Researcher: The target is a cupin from Roseburia, and the binder is a nanobody.

Target sequence: MSTLKNLPTEKAQPLDHLIDIREHQVVSMSLSNSDHVRMTMLAFADGEDVREEEYPGDTMYVLLDGEAYIYTKDQNYLLQKGETLMIPEGISHGVKGNGAFKLMQITVTG

Starting nanobody sequence: QVQLVESGGGLVQPGRSLRLSCAASGYVFNLYTAAWYRQAPGKQRELVASIDTFDKPKYADSVKGRFTISRDNGKNTVYLQMNSLKPEDTAVYYCNVGGDNYWGQGTQVTVSS

Predicted complex (target, then binder):
């Protein structure tokens, strides 16, 4: 059984072309089948967000399209296309955009 | 943009079972910890069970071995299977997603002879 899914195996493609923004929603597509890694592609319509959550492992974000903020209680981090940020385990944080955006979230737990 | 609707509550005799369901709207349900809380009259709301984003459950000591939390991310639904119900389990049960962010309206569970 493959531990990755929904990724191209025959022709390379831009990562952000694998998911489309849909009006008034957040689209999520799981890229992993693992007890230790959650890889999710997300496409956010303008005005959509993920409110504060604490994940059970270090969580890496990669901004694929648009602009977004990753925010904690104390900090607010602007990500532009191609930028990445890691939020350590135990730190509650949320994600919101400046317009529509696409993001990859990767949480790794031991 | 997550809305929660609980169902499955009711009046049952001690020793019986109920299954609570909480249907979530929205497409980011799987990015949040889901939980069930309960509040009896005159008491503080207490955590009953939670299930994290890796599907690992946690339980209050008072329900361990009797209650099981589960989730189906394909249906955006979290469940609480309540076995061996006791009068002390009588409460309004609330579905919760994302800590303080999203709450359902609650469903009454009454365990009485």
């Amino acid at each position: 059984m493959s531990t990755l899914k929904n990724l191209p195996t025959e022709k390379a493609q831009p990562l952000d072309h694998l998911i489309d923004i849909r009006e008034h929603q957040v689209v999520s597509m799981s890229l992993s089948n693992s007890d230790h890694v959650r890889m999710t592609m997300l496409a956010f319509a303008d005005g959509e967000d993920v409110r504060e959550e604490e994940y059970p492992g270090d969580t890496m974000y990669v901004l694929l399209d648009g602009e977004a903020y990753i925010y904690t209680k104390d900090q607010n981090y602007l990500l532009q296309k191609g930028e990445t940020l890691m939020i350590p385990e135990g730190i509650s944080h949320g994600v919101k955009g400046n317009g529509a955006f696409k993001l990859m979230q990767i949480t790794v737990t031991g | 943009q997550v809305q929660l609707v609980e169902s499955g509550g009711g009046l049952v005799q001690p020793g019986r079972s109920l299954r609570l369901s909480c249907a979530a709207s929205g497409y980011v349900f799987n990015l949040y910890t889901a939980a069930w809380y309960r509040q009896a009259p005159g008491k503080q709301r207490e955590l009953v069970a939670s299930i994290d984003t890796f599907d690992k459950p946690k339980y209050a000591d008072s329900v361990k071995g009797r209650f099981t939390i589960s989730r189906d991310n394909g249906k955006n639904t979290v469940y609480l299977q309540m076995n061996s119900l006791k009068p002390e389990d009588t409460a309004v049960y609330y579905c919760n997603v994302g800590g303080d962010n999203y709450w359902g309206q609650g469903t009454q569970v009454t365990v009485s002879s």

Modeller: All the structures and effects discussed here are computational predictions assessed at the binding interface, not measurements.

Researcher: Numbering sequentially along each chain, is the nanobody's Asp55→Gly variant predicted to be a stronger binder?

Modeller: Yes, stronger. Asp55 in CDR2 forms a salt bridge with target Arg38, whereas glycine makes no lasting contact. Elsewhere, binder Tyr102 gains a hydrogen bond to target Arg51. The salt bridge seems dispensable, and Gly55 is carried forward.

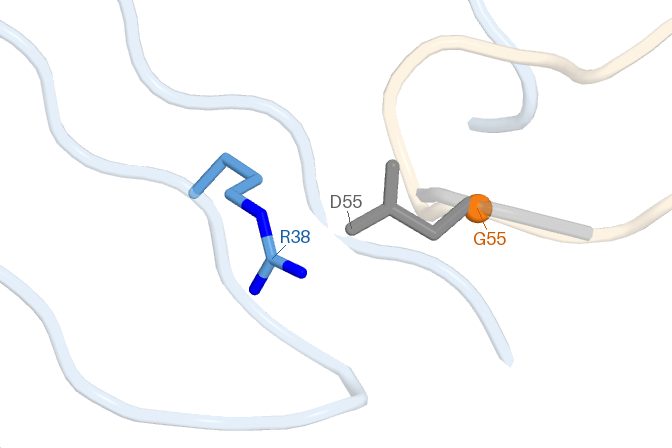
Asp55→Gly near target Arg38, with the old side chain gray, the new one orange and target residues blue. Throughout, dashed lines are the polar contacts of just the one model drawn; the text goes by what most predictions agree on, which may be fewer bonds.

Researcher: Is the Gly98→Asp variant predicted to bind better than the best design so far?

Modeller: No, predicted far worse. Gly98 in CDR3 only brushes target Glu52 and Glu53, and with aspartate the complex cannot be modelled reliably. Adding bulk and negative charge beside these glutamates is probably unfavorable. Glycine stays.

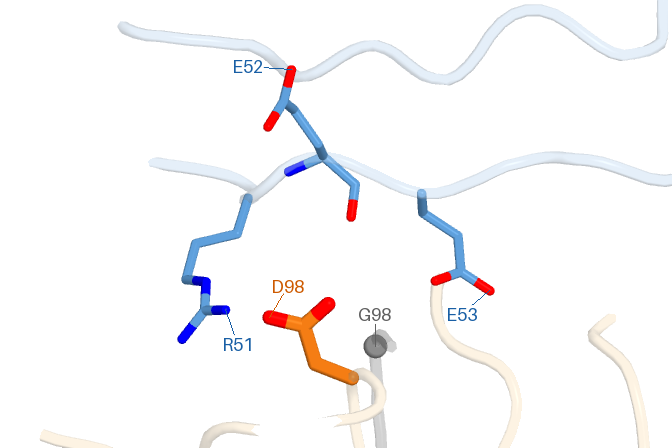
Gly98→Asp with target Arg51, Glu52 and Glu53.

Researcher: Does Thr33→Ser reduce the predicted affinity?

Modeller: No, it seems to increase. Both residues hydrogen-bond to target Glu53 through backbone and side chain, so the contacts don't explain the gain. Serine may fit this CDR1 position more easily without threonine's methyl group. Ser33 is kept.

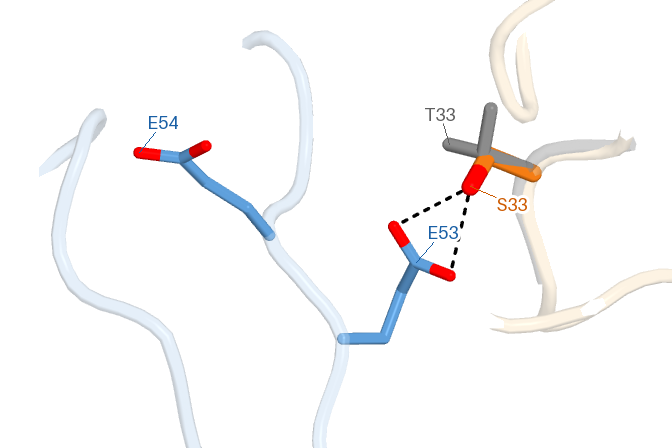
Thr33→Ser with target Glu53 and Glu54.

Researcher: Is the Asn30→Ile variant expected to keep, gain or lose binding?

Modeller: It is likely to lose binding. Asn30 in CDR1 lightly touches target Ser28 and Thr40, while isoleucine grazes Ser28 and Arg38. A hydrophobic side chain may gain little among these polar neighbors. Asparagine remains.

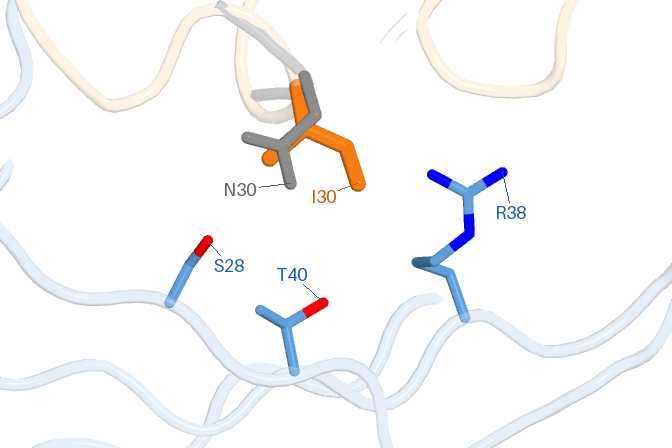
Asn30→Ile with target Ser28, Arg38 and Thr40.

Researcher: Is predicted binding diminished in the Thr53→Trp variant?

Modeller: Yes, greatly. Binder Thr53 in CDR2 rests against target Tyr55, and its backbone hydrogen-bonds to target Arg38. Tryptophan yields no trustworthy binding arrangement, perhaps because its large ring has no room. Threonine stays.

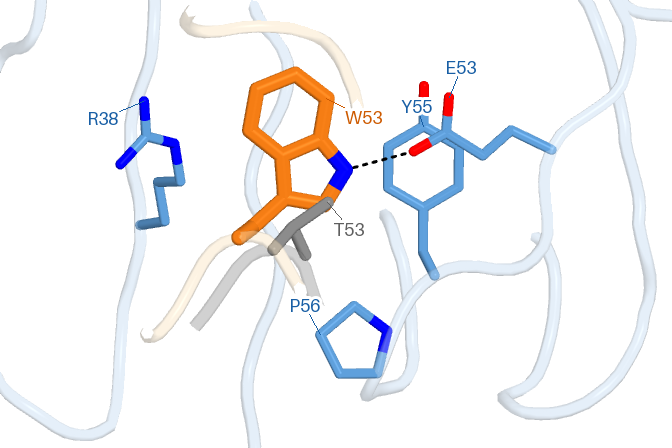
Thr53→Trp with target Arg38, Glu53, Tyr55 and Pro56.

Researcher: Is a variant combining Asp52→Phe, Phe54→Trp and Asn101→Tyr a stronger binder in the predictions?

Modeller: No, it's much weaker, and its placement is uncertain. In CDR2, Asp52 lies against target Pro56, while Phe54 nestles among target Asp35, His36, Val37, Arg38, Pro56, Thr107 and Thr109. In CDR3, Asn101 contacts target Arg51 and hydrogen-bonds to the backbone of target Glu52. Enlarging them all may crowd the interface, but no single mutation can be blamed. None is kept.

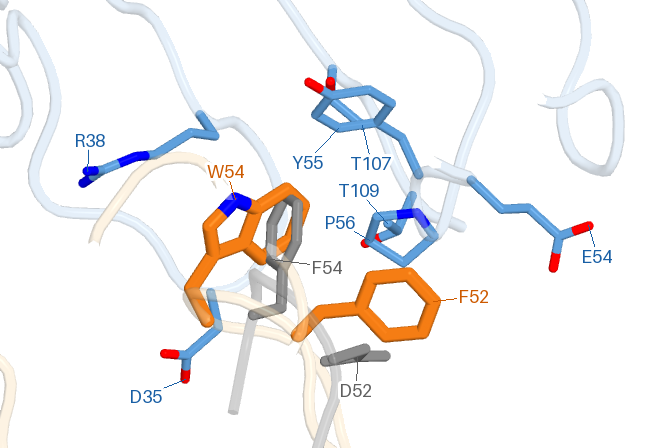
Phe54→Trp and Asp52→Phe with target residues including Asp35, Arg38, Pro56, Thr107 and Thr109.

Researcher: Is the variant with Val28→Ala, Gly55→Asp and Gly99→Arg predicted to be the better binder?

Modeller: Yes, predicted better. In CDR3, where Gly99 has no persistent contact, arginine forms a salt bridge with target Glu53 and a hydrogen bond to the backbone of target Glu54. In CDR1, alanine loosens the contact Val28 makes with target Val26 and Val50. Asp55 returns without its salt bridge, and binder Asn30 gains a hydrogen bond to target Ser28. Arginine plausibly suits the acidic loop, though its contribution isn't isolated. All three mutations go forward.

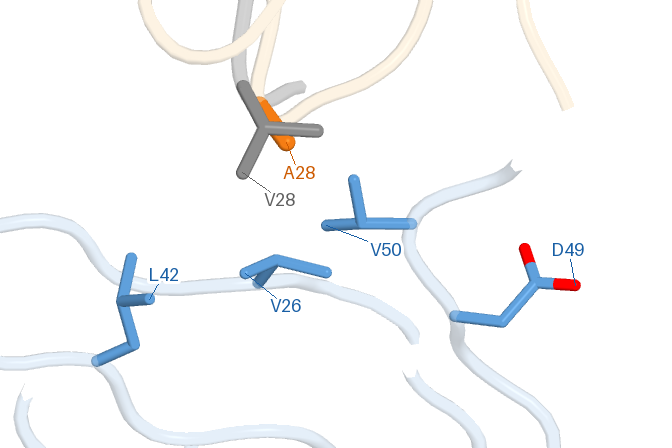
Val28→Ala with target Val26, Leu42, Asp49 and Val50.

Researcher: Do Ser33→Lys, Arg99→Asn and Asn101→Thr together reduce the predicted affinity?

Modeller: Yes, it seems to fall sharply. Lys33 keeps the backbone hydrogen bond to target Glu53 but loses serine's side-chain bond. Asn99 hydrogen-bonds to that glutamate, giving up the salt bridge and the bond to target Glu54. Thr101 still meets target Arg51 but loses the bond to the target's Glu52 backbone. Binder Ala28 sits closer against target Val26, but the thinner polar network probably matters more. All three are dropped.

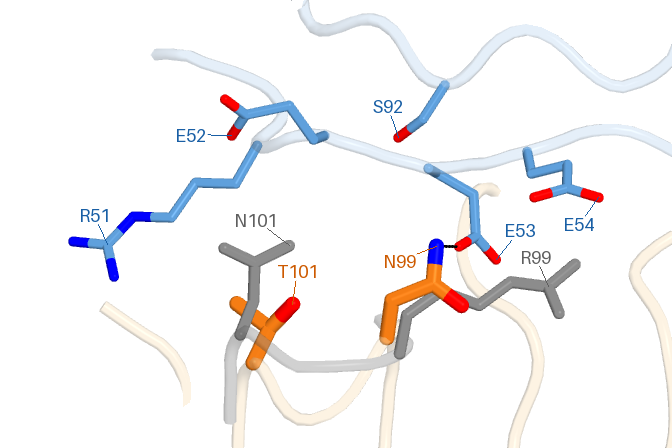
Arg99→Asn and Asn101→Thr with target Arg51, Glu52, Glu53, Glu54 and Ser92.

Researcher: Should the Asn30→Asp variant be expected to keep, gain or lose binding?

Modeller: It is likely to keep it. Aspartate is similar in shape to asparagine and preserves the hydrogen bond to target Ser28. Together with the isoleucine result, this suggests that a small polar residue suits the position, charged or not. The best design so far retains Asn30.

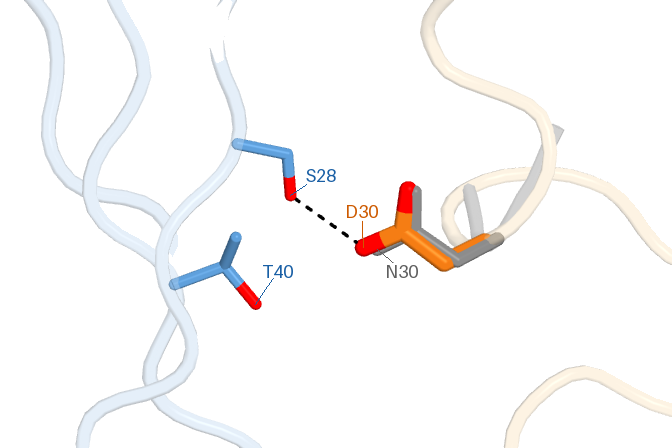
Asn30→Asp with target Ser28 and Thr40.

Researcher: Is modelled binding diminished in the Asn101→Phe variant?

Modeller: Yes, severely. Phenylalanine lies against target Arg51 and Glu52, but its ring cannot replace asparagine's hydrogen bond to the Glu52 backbone. Binder Tyr102 also loses its packing against target Arg51, and binder Asn30 its bond to target Ser28. Extra surface apparently cannot make up for these losses, so Asn101 stays.

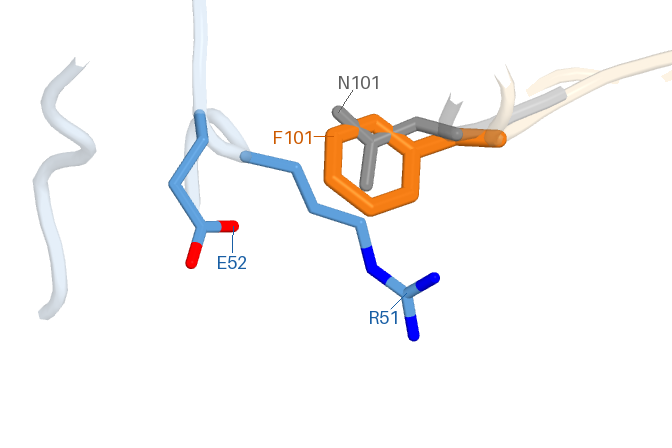
Asn101→Phe with target Arg51 and Glu52.

Researcher: Is the Tyr32→Leu variant expected to be a stronger binder?

Modeller: No, it's far weaker. Tyr32 in CDR1 presses against target Val50 and Arg51 and hydrogen-bonds to the Arg51 backbone. Leucine, shorter and without a hydroxyl, only skims target Val50, Arg51 and Glu53. Binder Tyr27 also loses its packing with target Gln25 and Val26, and binder Leu31 with target Val50. Tyr32 seems to steady the surrounding loop, and it remains.

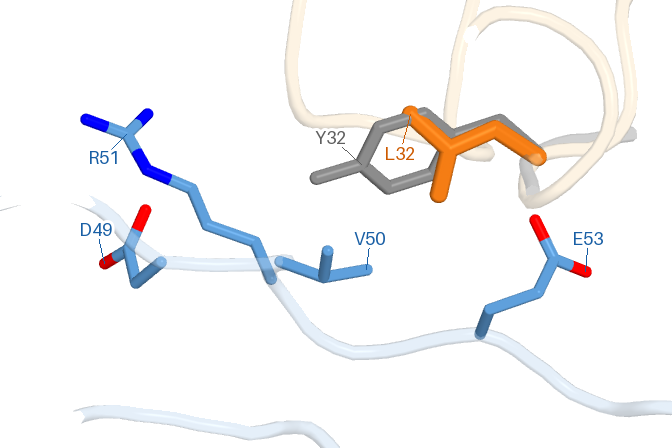
Tyr32→Leu with target Asp49, Val50, Arg51 and Glu53.

Researcher: Is the Ser33→Asp variant predicted to be the better binder?

Modeller: No, predicted much worse, with no dependable model of the complex. Serine's hydroxyl can donate a hydrogen bond to target Glu53, whereas aspartate would bring a like charge to it. Repulsion is a likely cause, and serine stays.

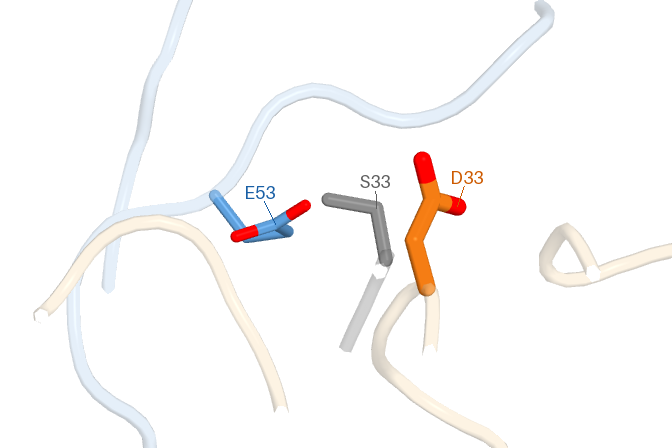
Ser33→Asp with target Glu53.

Researcher: Does combining Asn30→Phe, Leu31→Ile and Ser33→Glu reduce the computed affinity?

Modeller: Yes, it seems to drop steeply, and no convincing bound structure emerges. In the best design so far, Asn30 bonds to target Ser28 and Ser33 to target Glu53. Leu31 fits against target Leu42 and Val50, and its backbone hydrogen-bonds to target Tyr55. Glutamate may repeat aspartate's charge conflict, but the effects of these CDR1 mutations can't be separated. None is adopted.

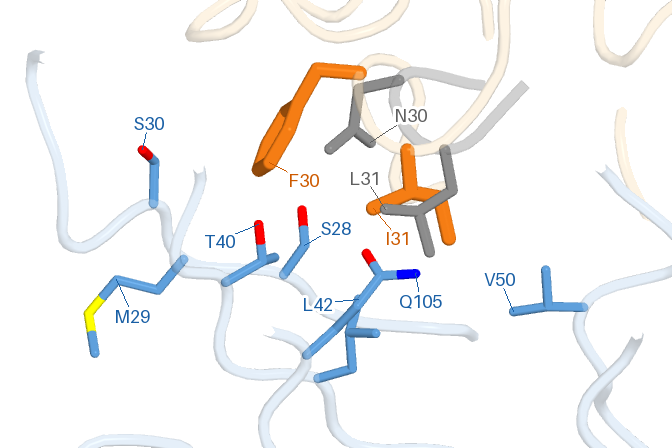
Leu31→Ile and Asn30→Phe with target residues including Ser28, Thr40, Leu42 and Val50.

Researcher: Is the Tyr102→Ser variant expected to keep, gain or lose binding?

Modeller: It is likely to lose a great deal. Tyr102 in CDR3 lies against target Arg51, while serine makes no sustained contact. Binder Asp100 gains a salt bridge to Arg51, and binder Leu31 meets target Thr40. However, binder Tyr27 loses its packing with target Gln25 and Val26, and binder Arg99 its bond to the target's Glu54 backbone. The aromatic ring may help seat the whole nanobody, so tyrosine stays.

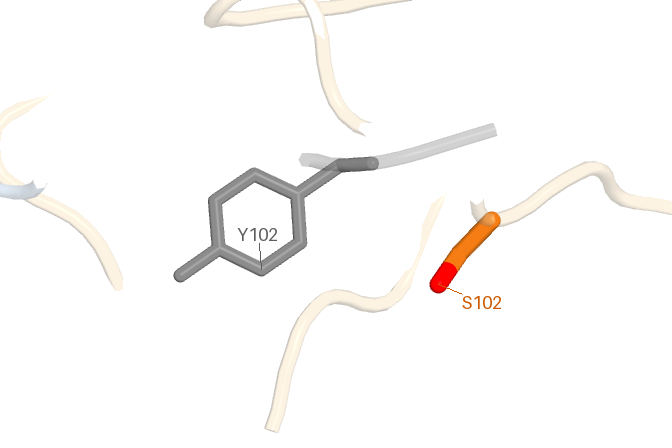
Tyr102→Ser, with the old binder overlaid on the new pose and no target residue near enough to draw.

Researcher: Is predicted binding diminished in the Asn101→Arg variant?

Modeller: Yes, by a wide margin. Arginine lies along target Arg51 and Glu52 and forms a salt bridge with the glutamate, but it brings positive charge close to Arg51. Binder Ala28 gains packing against target Val26. As with phenylalanine, the hydrogen bond to the Glu52 backbone disappears, as does binder Tyr102's packing against Arg51. Those shared losses suggest that size and hydrogen-bond geometry matter here, beyond charge. Asn101 remains.

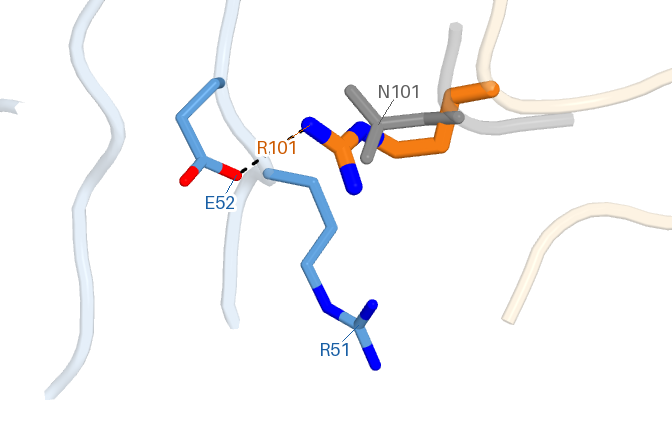
Asn101→Arg with target Arg51 and Glu52.

Researcher: Is the variant with Leu31→Phe, Tyr32→Val and Thr53→Ser predicted to be a stronger binder?

Modeller: No, it's much weaker, and the nanobody shifts on the target. Phe31 spreads across target Val26, Thr40, Leu42, Phe44 and Val50 but loses the backbone bond to target Tyr55. Val32 meets target Glu53 instead of Val50 and Arg51, and Ser53 only grazes the target Tyr55 that threonine rests against. New hydrogen bonds form with target Val26 and Asp49, yet binder Arg99 loses its links to target Glu53 and Glu54. Losing Tyr32 may contribute, given the leucine result. These mutations are set aside.

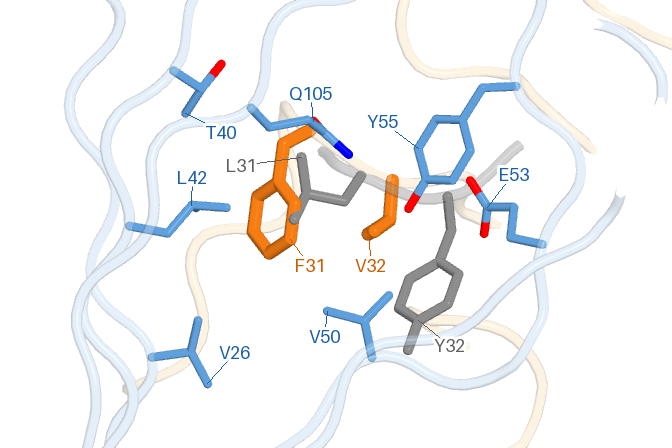
Leu31→Phe and Tyr32→Val with target residues including Val26, Leu42, Val50, Glu53 and Tyr55.

Researcher: Which design is best overall?

Modeller: The one carrying Val28→Ala, Thr33→Ser and Gly99→Arg, with position 55 back at its original aspartate. It is predicted to bind far better than the starting nanobody, and its interface is modelled with confidence.

Final nanobody sequence: QVQLVESGGGLVQPGRSLRLSCAASGYAFNLYSAAWYRQAPGKQRELVASIDTFDKPKYADSVKGRFTISRDNGKNTVYLQMNSLKPEDTAVYYCNVGRDNYWGQGTQVTVSS

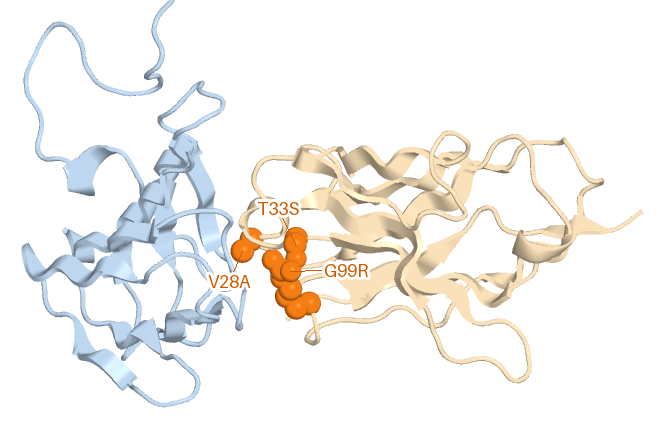
The final complex, with the target pale blue, the binder pale orange and side chains that differ from the start as orange spheres.

Researcher: What does this target want from a binder?

Modeller: The predictions favor close polar matching along the target's loop from Arg51 to Glu54. On the binder, that means a small hydroxyl side chain at 33, asparagine at 101 to reach the target backbone, and probably arginine at 99 to pair with target Glu53. Tyrosines at binder positions 32 and 102 contact target Arg51 and appear to support distant contacts too.

Around that core, the favored design has a small polar residue at 30 for target Ser28, Leu31 against target Leu42 and Val50, and Tyr27 against target Gln25 and Val26. Its Phe54 fills the patch around target Val37 and Pro56, though none of the last three is varied alone.

The predictions disfavor acidic residues at binder positions 33 and 98, bulky ones at 53 and 101, and smaller replacements for Tyr32 or Tyr102. A new salt bridge is no guarantee of improvement when existing hydrogen bonds and aromatic packing are lost with it.